# Shaping a minibinder for the flagellar protein FlgN

The target, FlgN from Cohnella: MTVQCILDTLQQQSDIYDQLLVIEKEKTETLIHNQIDQLNAIVQKERKLTRQAEELEQRRIQETASYMKSVGFQGPMTQIDQLIRAVSDPNFKQSFLKIKQKLSESLHQLKRINEMNQQLARQAIDFTEFSIGLMIEDPNEGFVYQHPINQNNGRGRNGLFDSRI

The starting binder, 70 residues long: SSNEALAQIYLLLRALIKKGYIEDNEEAEEVLEEIEEAMENGDDSDVVELILLVKILRLVEKQIEKRRRR

Backbone model:
């Protein structure tokens, strides 16, 4: 029984990570295509799934430690590799190896896409701040289209992103 | 991002309203409330910061469009 409970918890974690990957890919598309109105809903879904993943991880840790203690290991032993070595049933051992590999791959993918999404969000933040700064320096900027005037000289070096925003 | 970033965004919005770059209306008040809620909840991700800044940009754009009315 107890070993099956741990495997079930790991499968639930895998399902949550799959859902998080879908959400993170949606976030990437929204950031690339500047569809900012959808981001709030995406953030709320992301937070819910992250909270569920944290709860499942705590449950998995407790279940693993309880099982390892019950079979004679001094605690706490909470790592999946330690569990795999302790489990004698070859069918369970293989199931744990398979789910461990899947979880590791999912977490690696989540880390990469999360890092990319952070970079995309920061770039969008910087561009938005720059855009606000341009508009408040020239309140009529949206109406003045005398582009050829290449004014001349480089600008006075007005420190566009300095302390004005 | 941290609550410092959200506080700076709040101050930016209030300054833009005071200087007339954003109209002081219900829409601007709703954004101020959103920033306050984010700070209270510790909601400091870069994505939340981005959402709030884009809303501020849109408010500035609306004020520019109103001056172009004619």
């Amino acid at each position: 029984m107890t070993v099956q409970c741990i495997l079930d918890t790991l499968q639930q974690q895998s399902d949550i990570y799959d859902q998080l990957l879908v959400i993170e890919k949606e976030k990437t598309e929204t950031l690339i295509h500047n569809q900012i109105d959808q981001l709030n809903a995406i953030v709320q879904k992301e937070r819910k799934l992250t909270r569920q993943a944290e709860e499942l991880e705590q449950r998995r840790i407790q279940e693993t430690a309880s099982y390892m203690k019950s079979v004679g290991f001094q605690g706490p032993m909470t790592q999946i590799d330690q569990l795999i070595r302790a489990v004698s049933d070859p069918n369970f051992k293989q199931s744990f190896l398979k789910i461990k590999q899947k979880l590791s791959e999912s977490l690696h993918q989540l880390k990469r896409i999360n890092e990319m999404n952070q970079q995309l969000a920061r770039q969008a933040i910087d561009f938005t701040e720059f855009s606000i700064g341009l508009m408040i320096e020239d309140p009529n900027e949206g109406f003045v289209y005398q582009h050829p005037i290449n004014q001349n000289n480089g600008r006075g070096r007005n420190g566009l992103f300095d302390s004005r925003i | 991002s941290s609550n410092e970033a959200l506080a700076q965004i709040y101050l930016l919005l209030r300054a833009l309203i005071k200087k007339g770059y954003i109209e002081d209306n219900e829409e601007a008040e709703e954004v101020l409330e959103e920033i306050e809620e984010a700070m209270e909840n510790g909601d400091d991700s870069d994505v939340v910061e981005l959402i709030l800044l884009v809303k501020i940009l849109r408010l500035v754009e609306k004020q520019i469009e109103k001056r172009r009315r004619r």

The site is mostly helical and draws on two stretches of the target. One offers the nonpolar Ile36, Leu39 and Val43 alongside the charged Lys27, Asp37 and Arg47. The other runs from Arg122 through Ala124, Ile125, Thr128 and Ile132 to Met135 and Ile136. The binder lays its third helix against both stretches, while its Leu16, in helix 1, and its Tyr21, in the following loop, meet target Ile136.

Every structure and binding outcome here is a prediction from a modelled complex, and none is a measurement. Each trial mutates the best binder so far, called the reference, and is compared with it. Residues belong to the binder unless identified as the target's.

## Along helix 3 and its neighbours

Trial 1 makes two mutations in helix 3, Val48 to Thr and Val54 to Thr. What they do is leave predicted binding as it was. Threonine has nearly the shape of valine, with a hydroxyl replacing one methyl group. Thr54 still rests against target Ile36, and position 48 still only grazes target Arg47. The binder shifts, losing the hydrogen bond from Tyr21 and the contact between Val47 and target Lys27, at no evident net cost.

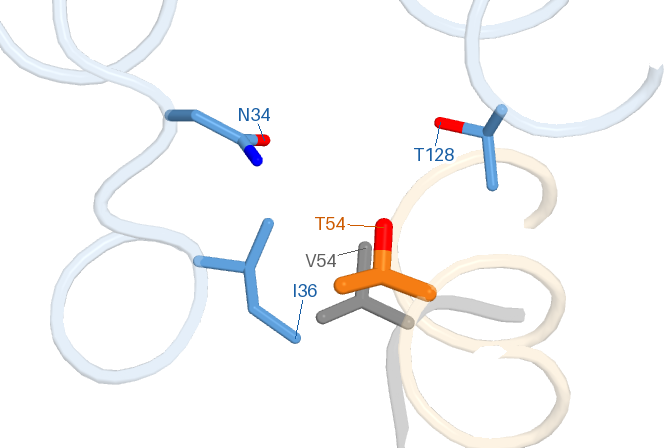
Val54 to Thr near target Asn34, Ile36 and Thr128, with the old side chain gray, the new one orange and target residues blue. In every panel, a dashed line is a polar contact in that particular model; the discussion ignores those that don't recur across predictions.

In trial 2, the binder bearing Ile64 to Phe is predicted to perform like the reference. The larger ring, late in helix 3, keeps the contact with target Met135 and also reaches target Asp138. As the binder repositions, Arg67 forms a salt bridge with target Glu141, but Glu49 loses its bridge to target Arg122 and Leu57 leaves target Met135. These gains and losses may offset each other.

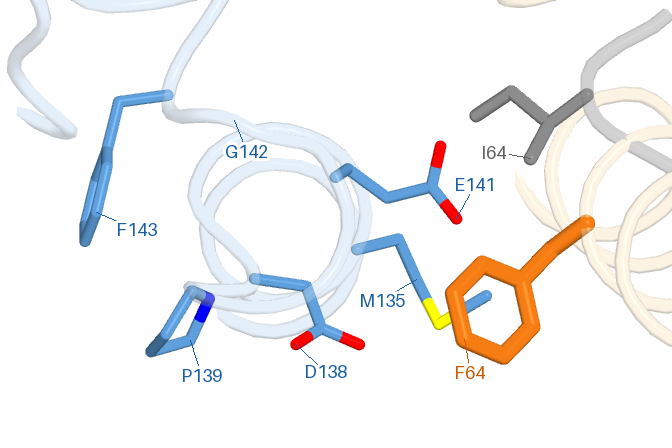
Ile64 to Phe, with target Met135, Asp138, Glu141 and their neighbours.

For trial 3, Arg68 to Trp, the affinity prediction reads as no real departure from the reference. Neither side chain holds a lasting contact from this end of helix 3, although the binder moves and Leu12 meets target Phe161. A large aromatic group presumably offers little without a surface to cover.

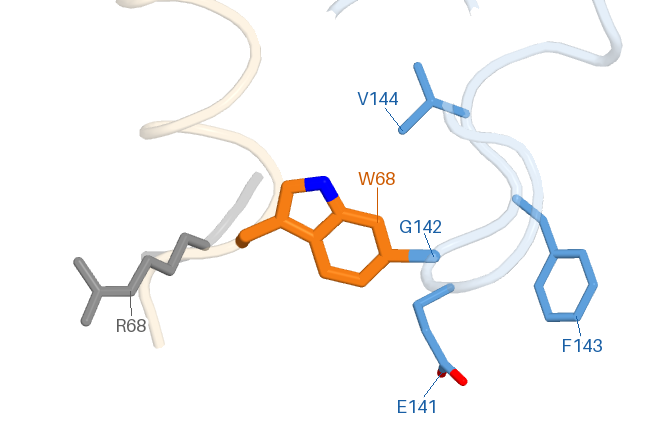
Arg68 to Trp near target Glu141 through Val144, with the old binder superimposed on the new pose.

Trial 4 pairs Leu12 to Trp with Leu57 to Met. Per the model, binding moves neither up nor down. In helix 1, Leu12 has no stable partner in the reference, whereas the bulkier tryptophan reaches target Glu129 and Ile132. In helix 3, methionine keeps leucine's contacts with target Thr128, Ile132 and Met135 but drops the one with target Ser131. New contacts do not automatically make a better design.

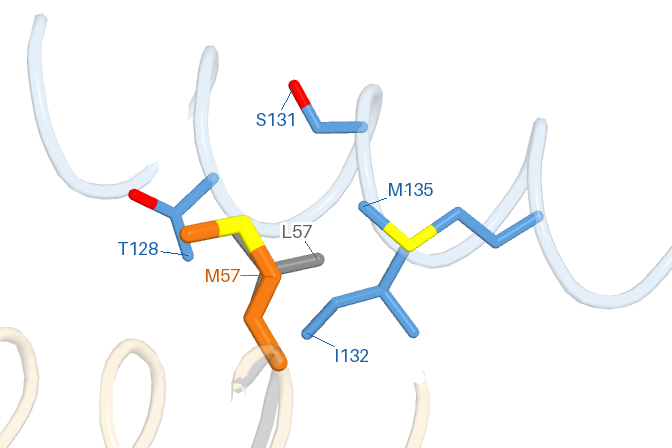
Leu57 to Met among target Thr128, Ser131, Ile132 and Met135.

The Arg67 to Asp variant of trial 5 keeps its predicted affinity. This reverses a charge near the end of helix 3 and alters how the binder sits, but neither residue engages the target consistently, which probably explains the indifference.

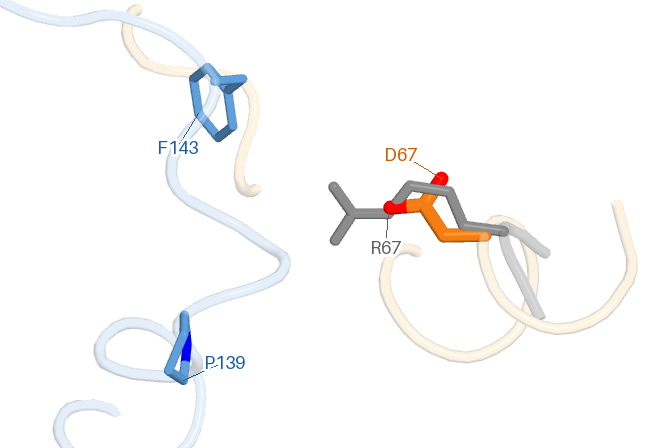
Arg67 to Asp, shown with target Pro139 and Phe143.

In trial 6, Arg67 to Trp makes for an essentially unchanged binder in the model. Tryptophan also finds no lasting partner here, and the one added contact is far away, between Asp43 and target Arg47. Position 67 thus accepts positive, negative and aromatic side chains alike. The starting design remains the reference.

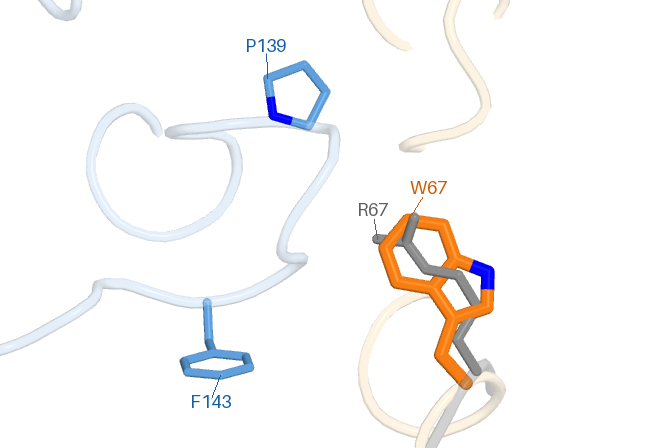
Arg67 to Trp, shown with target Pro139 and Phe143.

## The start of helix 3 and the loop before it

Trial 7 changes Val47 to Ser, and what this does is boost predicted binding. Valine, early in helix 3, lies against target Lys27, Leu39 and Val43. The smaller serine keeps the contact with target Leu39 and makes a hydrogen bond to target Lys27. A reasonable inference is that a small polar group suits this border between nonpolar and charged surface, though size and hydrogen bonding change together here. Ser47 is carried into the new reference.

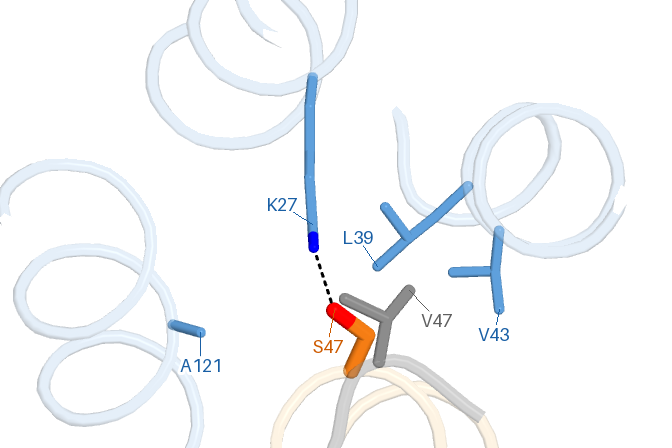
Val47 to Ser beside target Lys27, Leu39, Val43 and Ala121.

In trial 8, the binder carrying Asp43 to Pro and Asp46 to Asn performs much like the reference in the prediction. Pro43, in the loop, gives up aspartate's salt bridge with target Arg47. Asn46, in helix 3, exchanges a salt bridge with target Arg122 for hydrogen bonds to the side chain and backbone of target Gln118, while staying against target Ile125. Ser47 also loses its hydrogen bond to target Lys27. Either the new bonds compensate, or the lost ones contribute little. Neither mutation is kept.

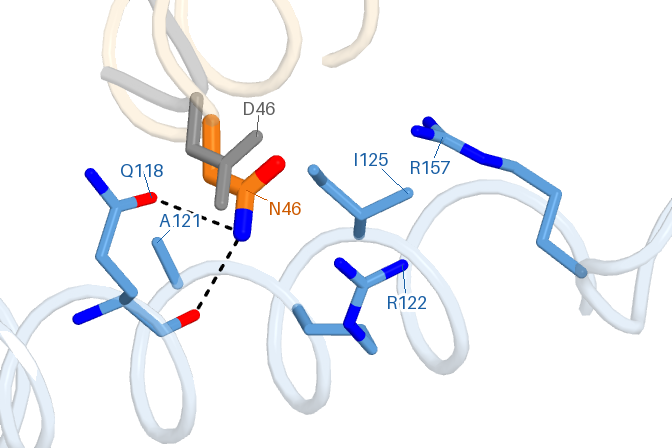
Asp46 to Asn, with target residues including Gln118, Arg122 and Ile125.

## The face of helix 3 and the Tyr21 loop

For trial 9, Arg58 to Lys, computed affinity stays level with the reference. Both side chains form a salt bridge from helix 3 to target Asp37, so either positive group appears to serve.

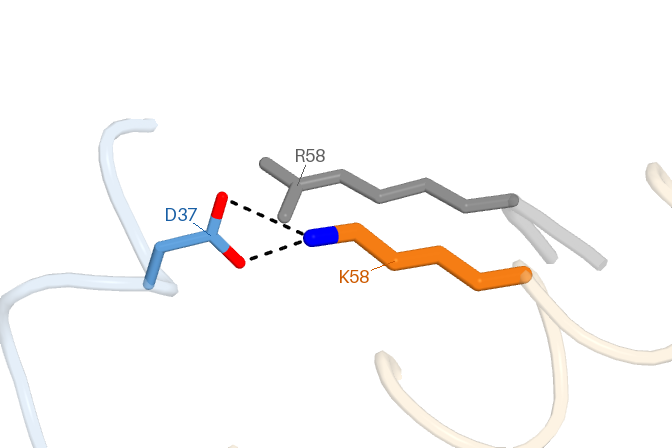
Arg58 to Lys opposite target Asp37.

Per the model, binding after Leu57 to Lys in trial 10 neither rises nor falls. Lysine touches the same target residues as leucine: Thr128, Ser131, Ile132 and Met135. Its charge sits at the tip of a long hydrocarbon chain, and that chain can plausibly do leucine's packing. The reference is left as it is.

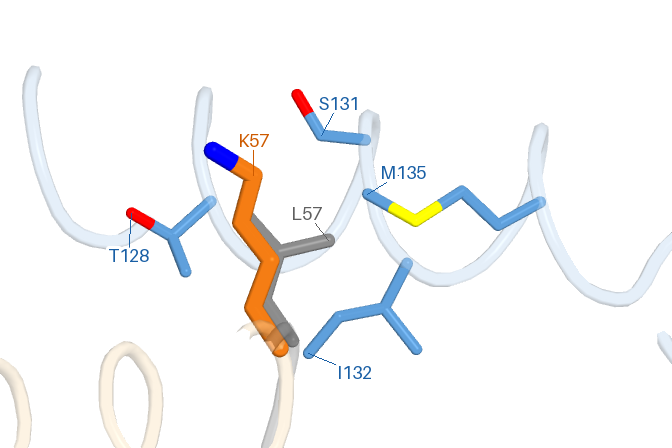
Leu57 to Lys among target Thr128, Ser131, Ile132 and Met135.

The trial 11 variant, with Leu11 to Arg and Leu50 to Glu, loses a great deal of predicted affinity. In the reference, Leu11 in helix 1 merely brushes target Ile165, while Leu50 in helix 3 sits against target Ile36, Ala124 and Ile125, spanning both stretches of the site. The mutant cannot be placed reliably on the target, so its contacts are unknown. The likeliest cause is Glu50, since burying a carboxylate among nonpolar groups strips away its water without supplying a partner. Arg11 may share the blame, however, because neither mutation is tested alone. Both are discarded.

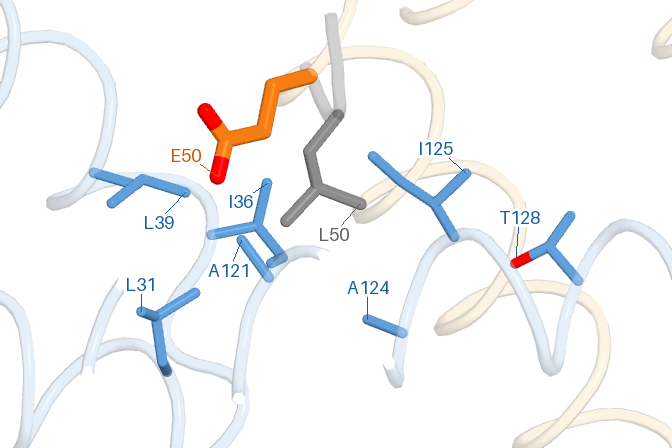
Leu50 to Glu, with target residues including Ile36, Leu39, Ala124 and Ile125.

Against the target, Tyr21 to His in trial 12 makes for a binder of about equal predicted strength. Tyrosine in this loop both leans on target Ile136 and hydrogen-bonds to its backbone. The shorter histidine keeps only the packing, and the binder shifts. That hydrogen bond therefore seems dispensable, though Tyr21 stays in the reference.

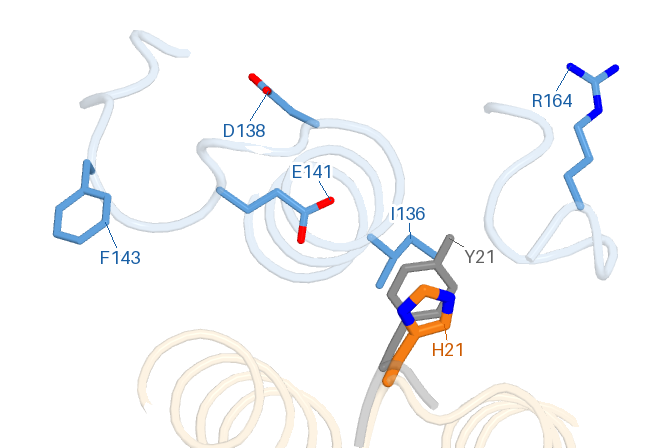
Tyr21 to His, with target Ile136, Asp138, Glu141, Phe143 and Arg164.

Trial 13 combines Asp46 to Pro with Leu57 to Lys, and their effect is to strengthen predicted binding. Asp46 has a salt bridge with target Arg122 and touches target Ile125, whereas proline simply rests against that arginine. Lys57 retains leucine's partners. The binder settles differently: Leu53 trades target Thr128 for target Ile125, and Ile56 leaves target Ile132.

Lys57 alone is neutral on this same reference in trial 10, which points to Pro46 or to the combination. Proline restricts the backbone and is often favourable in the first turn of a helix, so it may help seat helix 3. Simple removal of the charge is a weaker explanation, since Asn46 also removes it in trial 8 without a gain. Both mutations join Ser47 in the reference.

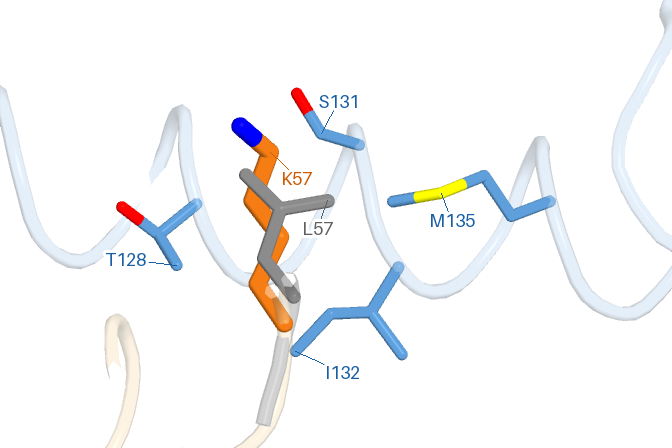
Leu57 to Lys, drawn with target Thr128, Ser131, Ile132 and Met135.

In trial 14, the binder bearing Tyr21 to His and Glu29 to Gln is predicted to match the reference. Histidine again stays against target Ile136 without the backbone hydrogen bond. Position 29, in helix 2, makes no persistent contact whether charged or neutral.

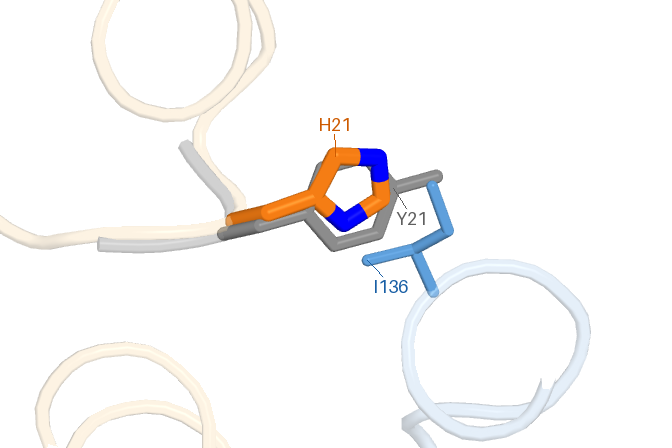
Tyr21 to His beside target Ile136.

## Around the edges of the interface

For trial 15, Ser2 to Asn with Asp43 to Tyr, the affinity prediction shows no clear change from the reference. Position 2, at the start of helix 1, has no regular partner in either form. Tyr43 replaces the salt bridge to target Arg47 with packing against the same residue, a common arrangement for an aromatic ring and an arginine. The binder shifts and Leu12 picks up target Phe143 and Tyr145, without net benefit.

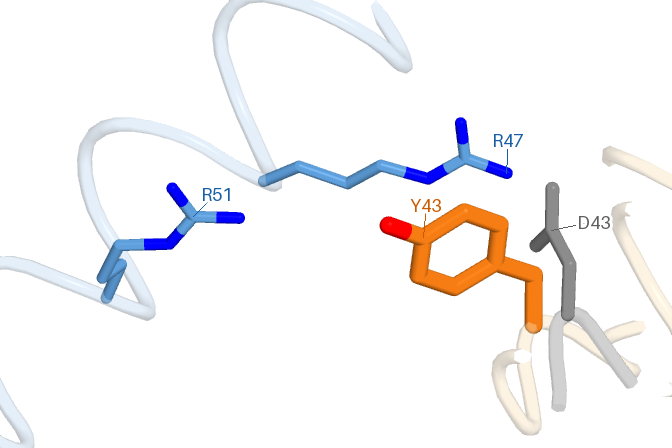
Asp43 to Tyr near target Arg47 and Arg51.

Trial 16 introduces Val48 to Phe and Glu61 to Leu, both in helix 3, and modelled binding holds steady. Where valine only skims target Val43 and Arg47, phenylalanine packs against the arginine. Leu61 touches target Met135, as glutamate does. In the altered pose, Asp43 swaps its salt bridge with target Arg47 for a backbone hydrogen bond, Ile51 reaches target Val43, Leu53 regains target Thr128, and Leu12 leaves target Leu160. The added nonpolar surface seems to redistribute contacts without improving the fit.

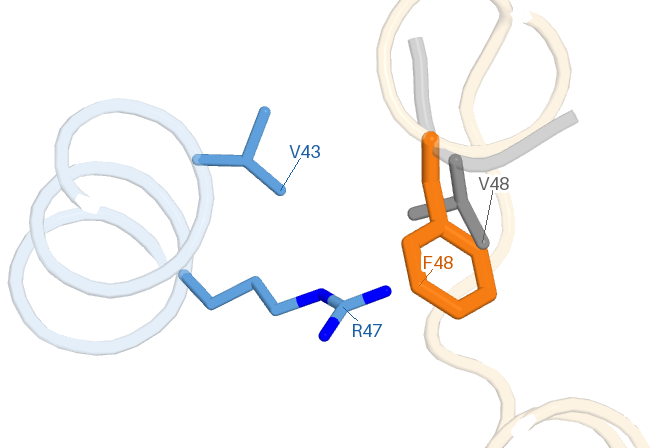
Val48 to Phe beside target Val43 and Arg47.

The Val54 to Thr variant of trial 17 retains its predicted affinity. As in trial 1, threonine takes valine's place against target Ile36, suggesting that the shared branched shape is sufficient. The binder shifts, bringing Glu49 onto target Ile125 and taking Leu12 off target Leu160.

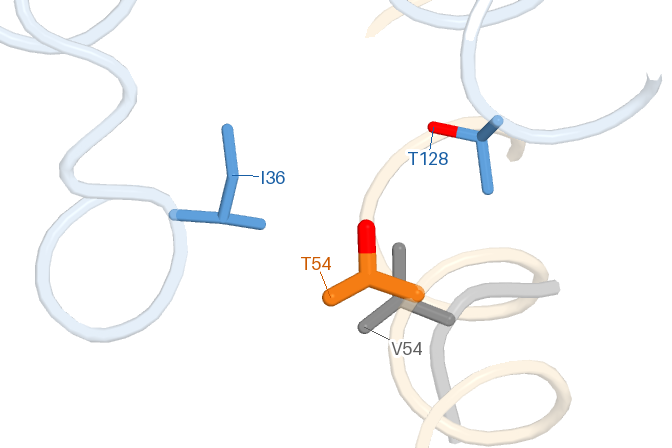
Val54 to Thr near target Ile36 and Thr128.

In trial 18, Val48 to Thr makes for a binder predicted to be neither better nor worse. Both residues only graze target Val43 and Arg47, so there is probably little to gain or lose. A change in pose restores the salt bridge between Glu49 and target Arg122, with no apparent reward.

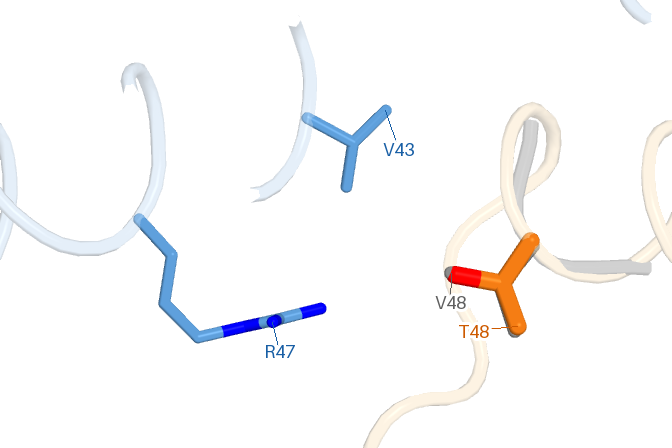
Val48 to Thr beside target Val43 and Arg47.

Trial 19 changes Glu4 to Ala and Ala5 to Gly, which basically leaves predicted binding where it was. These early positions in helix 1 have no sustained contact with the target before or after. Elsewhere, Leu53 adds contacts with target Thr128 and Ile132, but the mutations are not adopted.

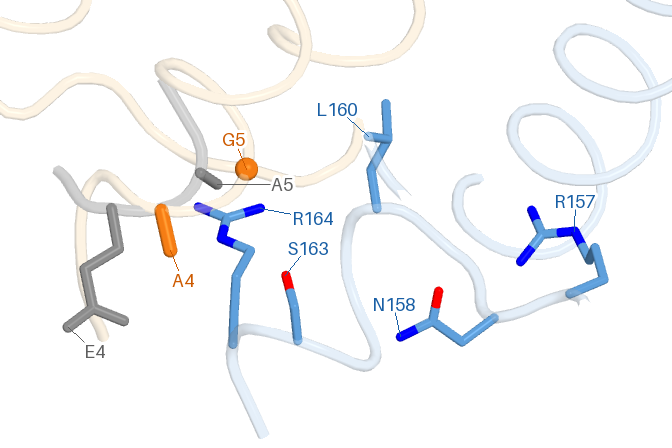
Glu4 to Ala and Ala5 to Gly, with target Arg157, Asn158, Leu160, Ser163 and Arg164.

## The interface as a whole

The best design comes from trial 13 and carries Asp46 to Pro, Val47 to Ser and Leu57 to Lys. It is predicted to bind better than the starting design, and its interface is modelled with confidence.

Its sequence: SSNEALAQIYLLLRALIKKGYIEDNEEAEEVLEEIEEAMENGDDSPSVELILLVKIKRLVEKQIEKRRRR

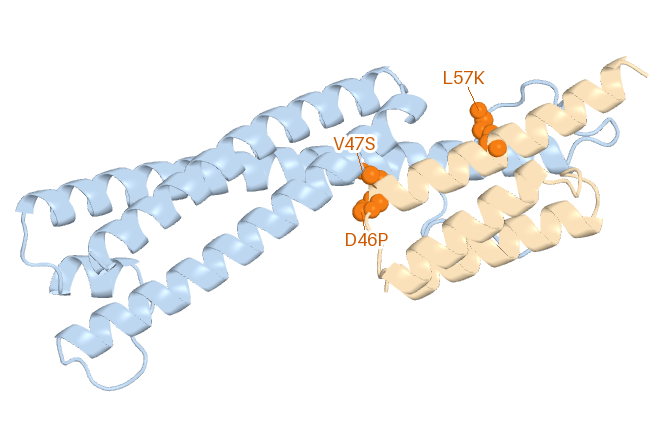
The final complex, with the target pale blue, the binder pale orange and the side chains that differ from the start as orange spheres.

The predictions favour a binder whose third helix presents a largely nonpolar face to FlgN. Leu50 meets target Ile36, Ala124 and Ile125, flanked by Ile51 on target Leu39 and Asn40, Leu53 on target Ile125 and Glu129, and valine or threonine at 54 on target Ile36. Position 57 takes a side chain with enough hydrocarbon to pack, whether leucine, methionine or lysine, and either arginine or lysine at 58 pairs with target Asp37. Val60, Glu61 and Ile64 gather around target Met135. Outside this helix, Leu16 and a ring at 21 cover target Ile136, while Lys19 hydrogen-bonds to the backbone of target Arg164 and Ile165.

At the start of helix 3, the predictions favour serine at 47 and proline at 46, the latter tested only alongside Lys57. The hydrogen bond from Ser47 to target Lys27 is absent from the final model, so serine's small size may matter as much as its hydroxyl. Extra bulk at 12, 43, 48, 64, 67 or 68 brings no predicted gain in the variants tried. The change to avoid is the pairing of Arg11 with Glu50, most probably because this target wants a nonpolar side chain at binder position 50.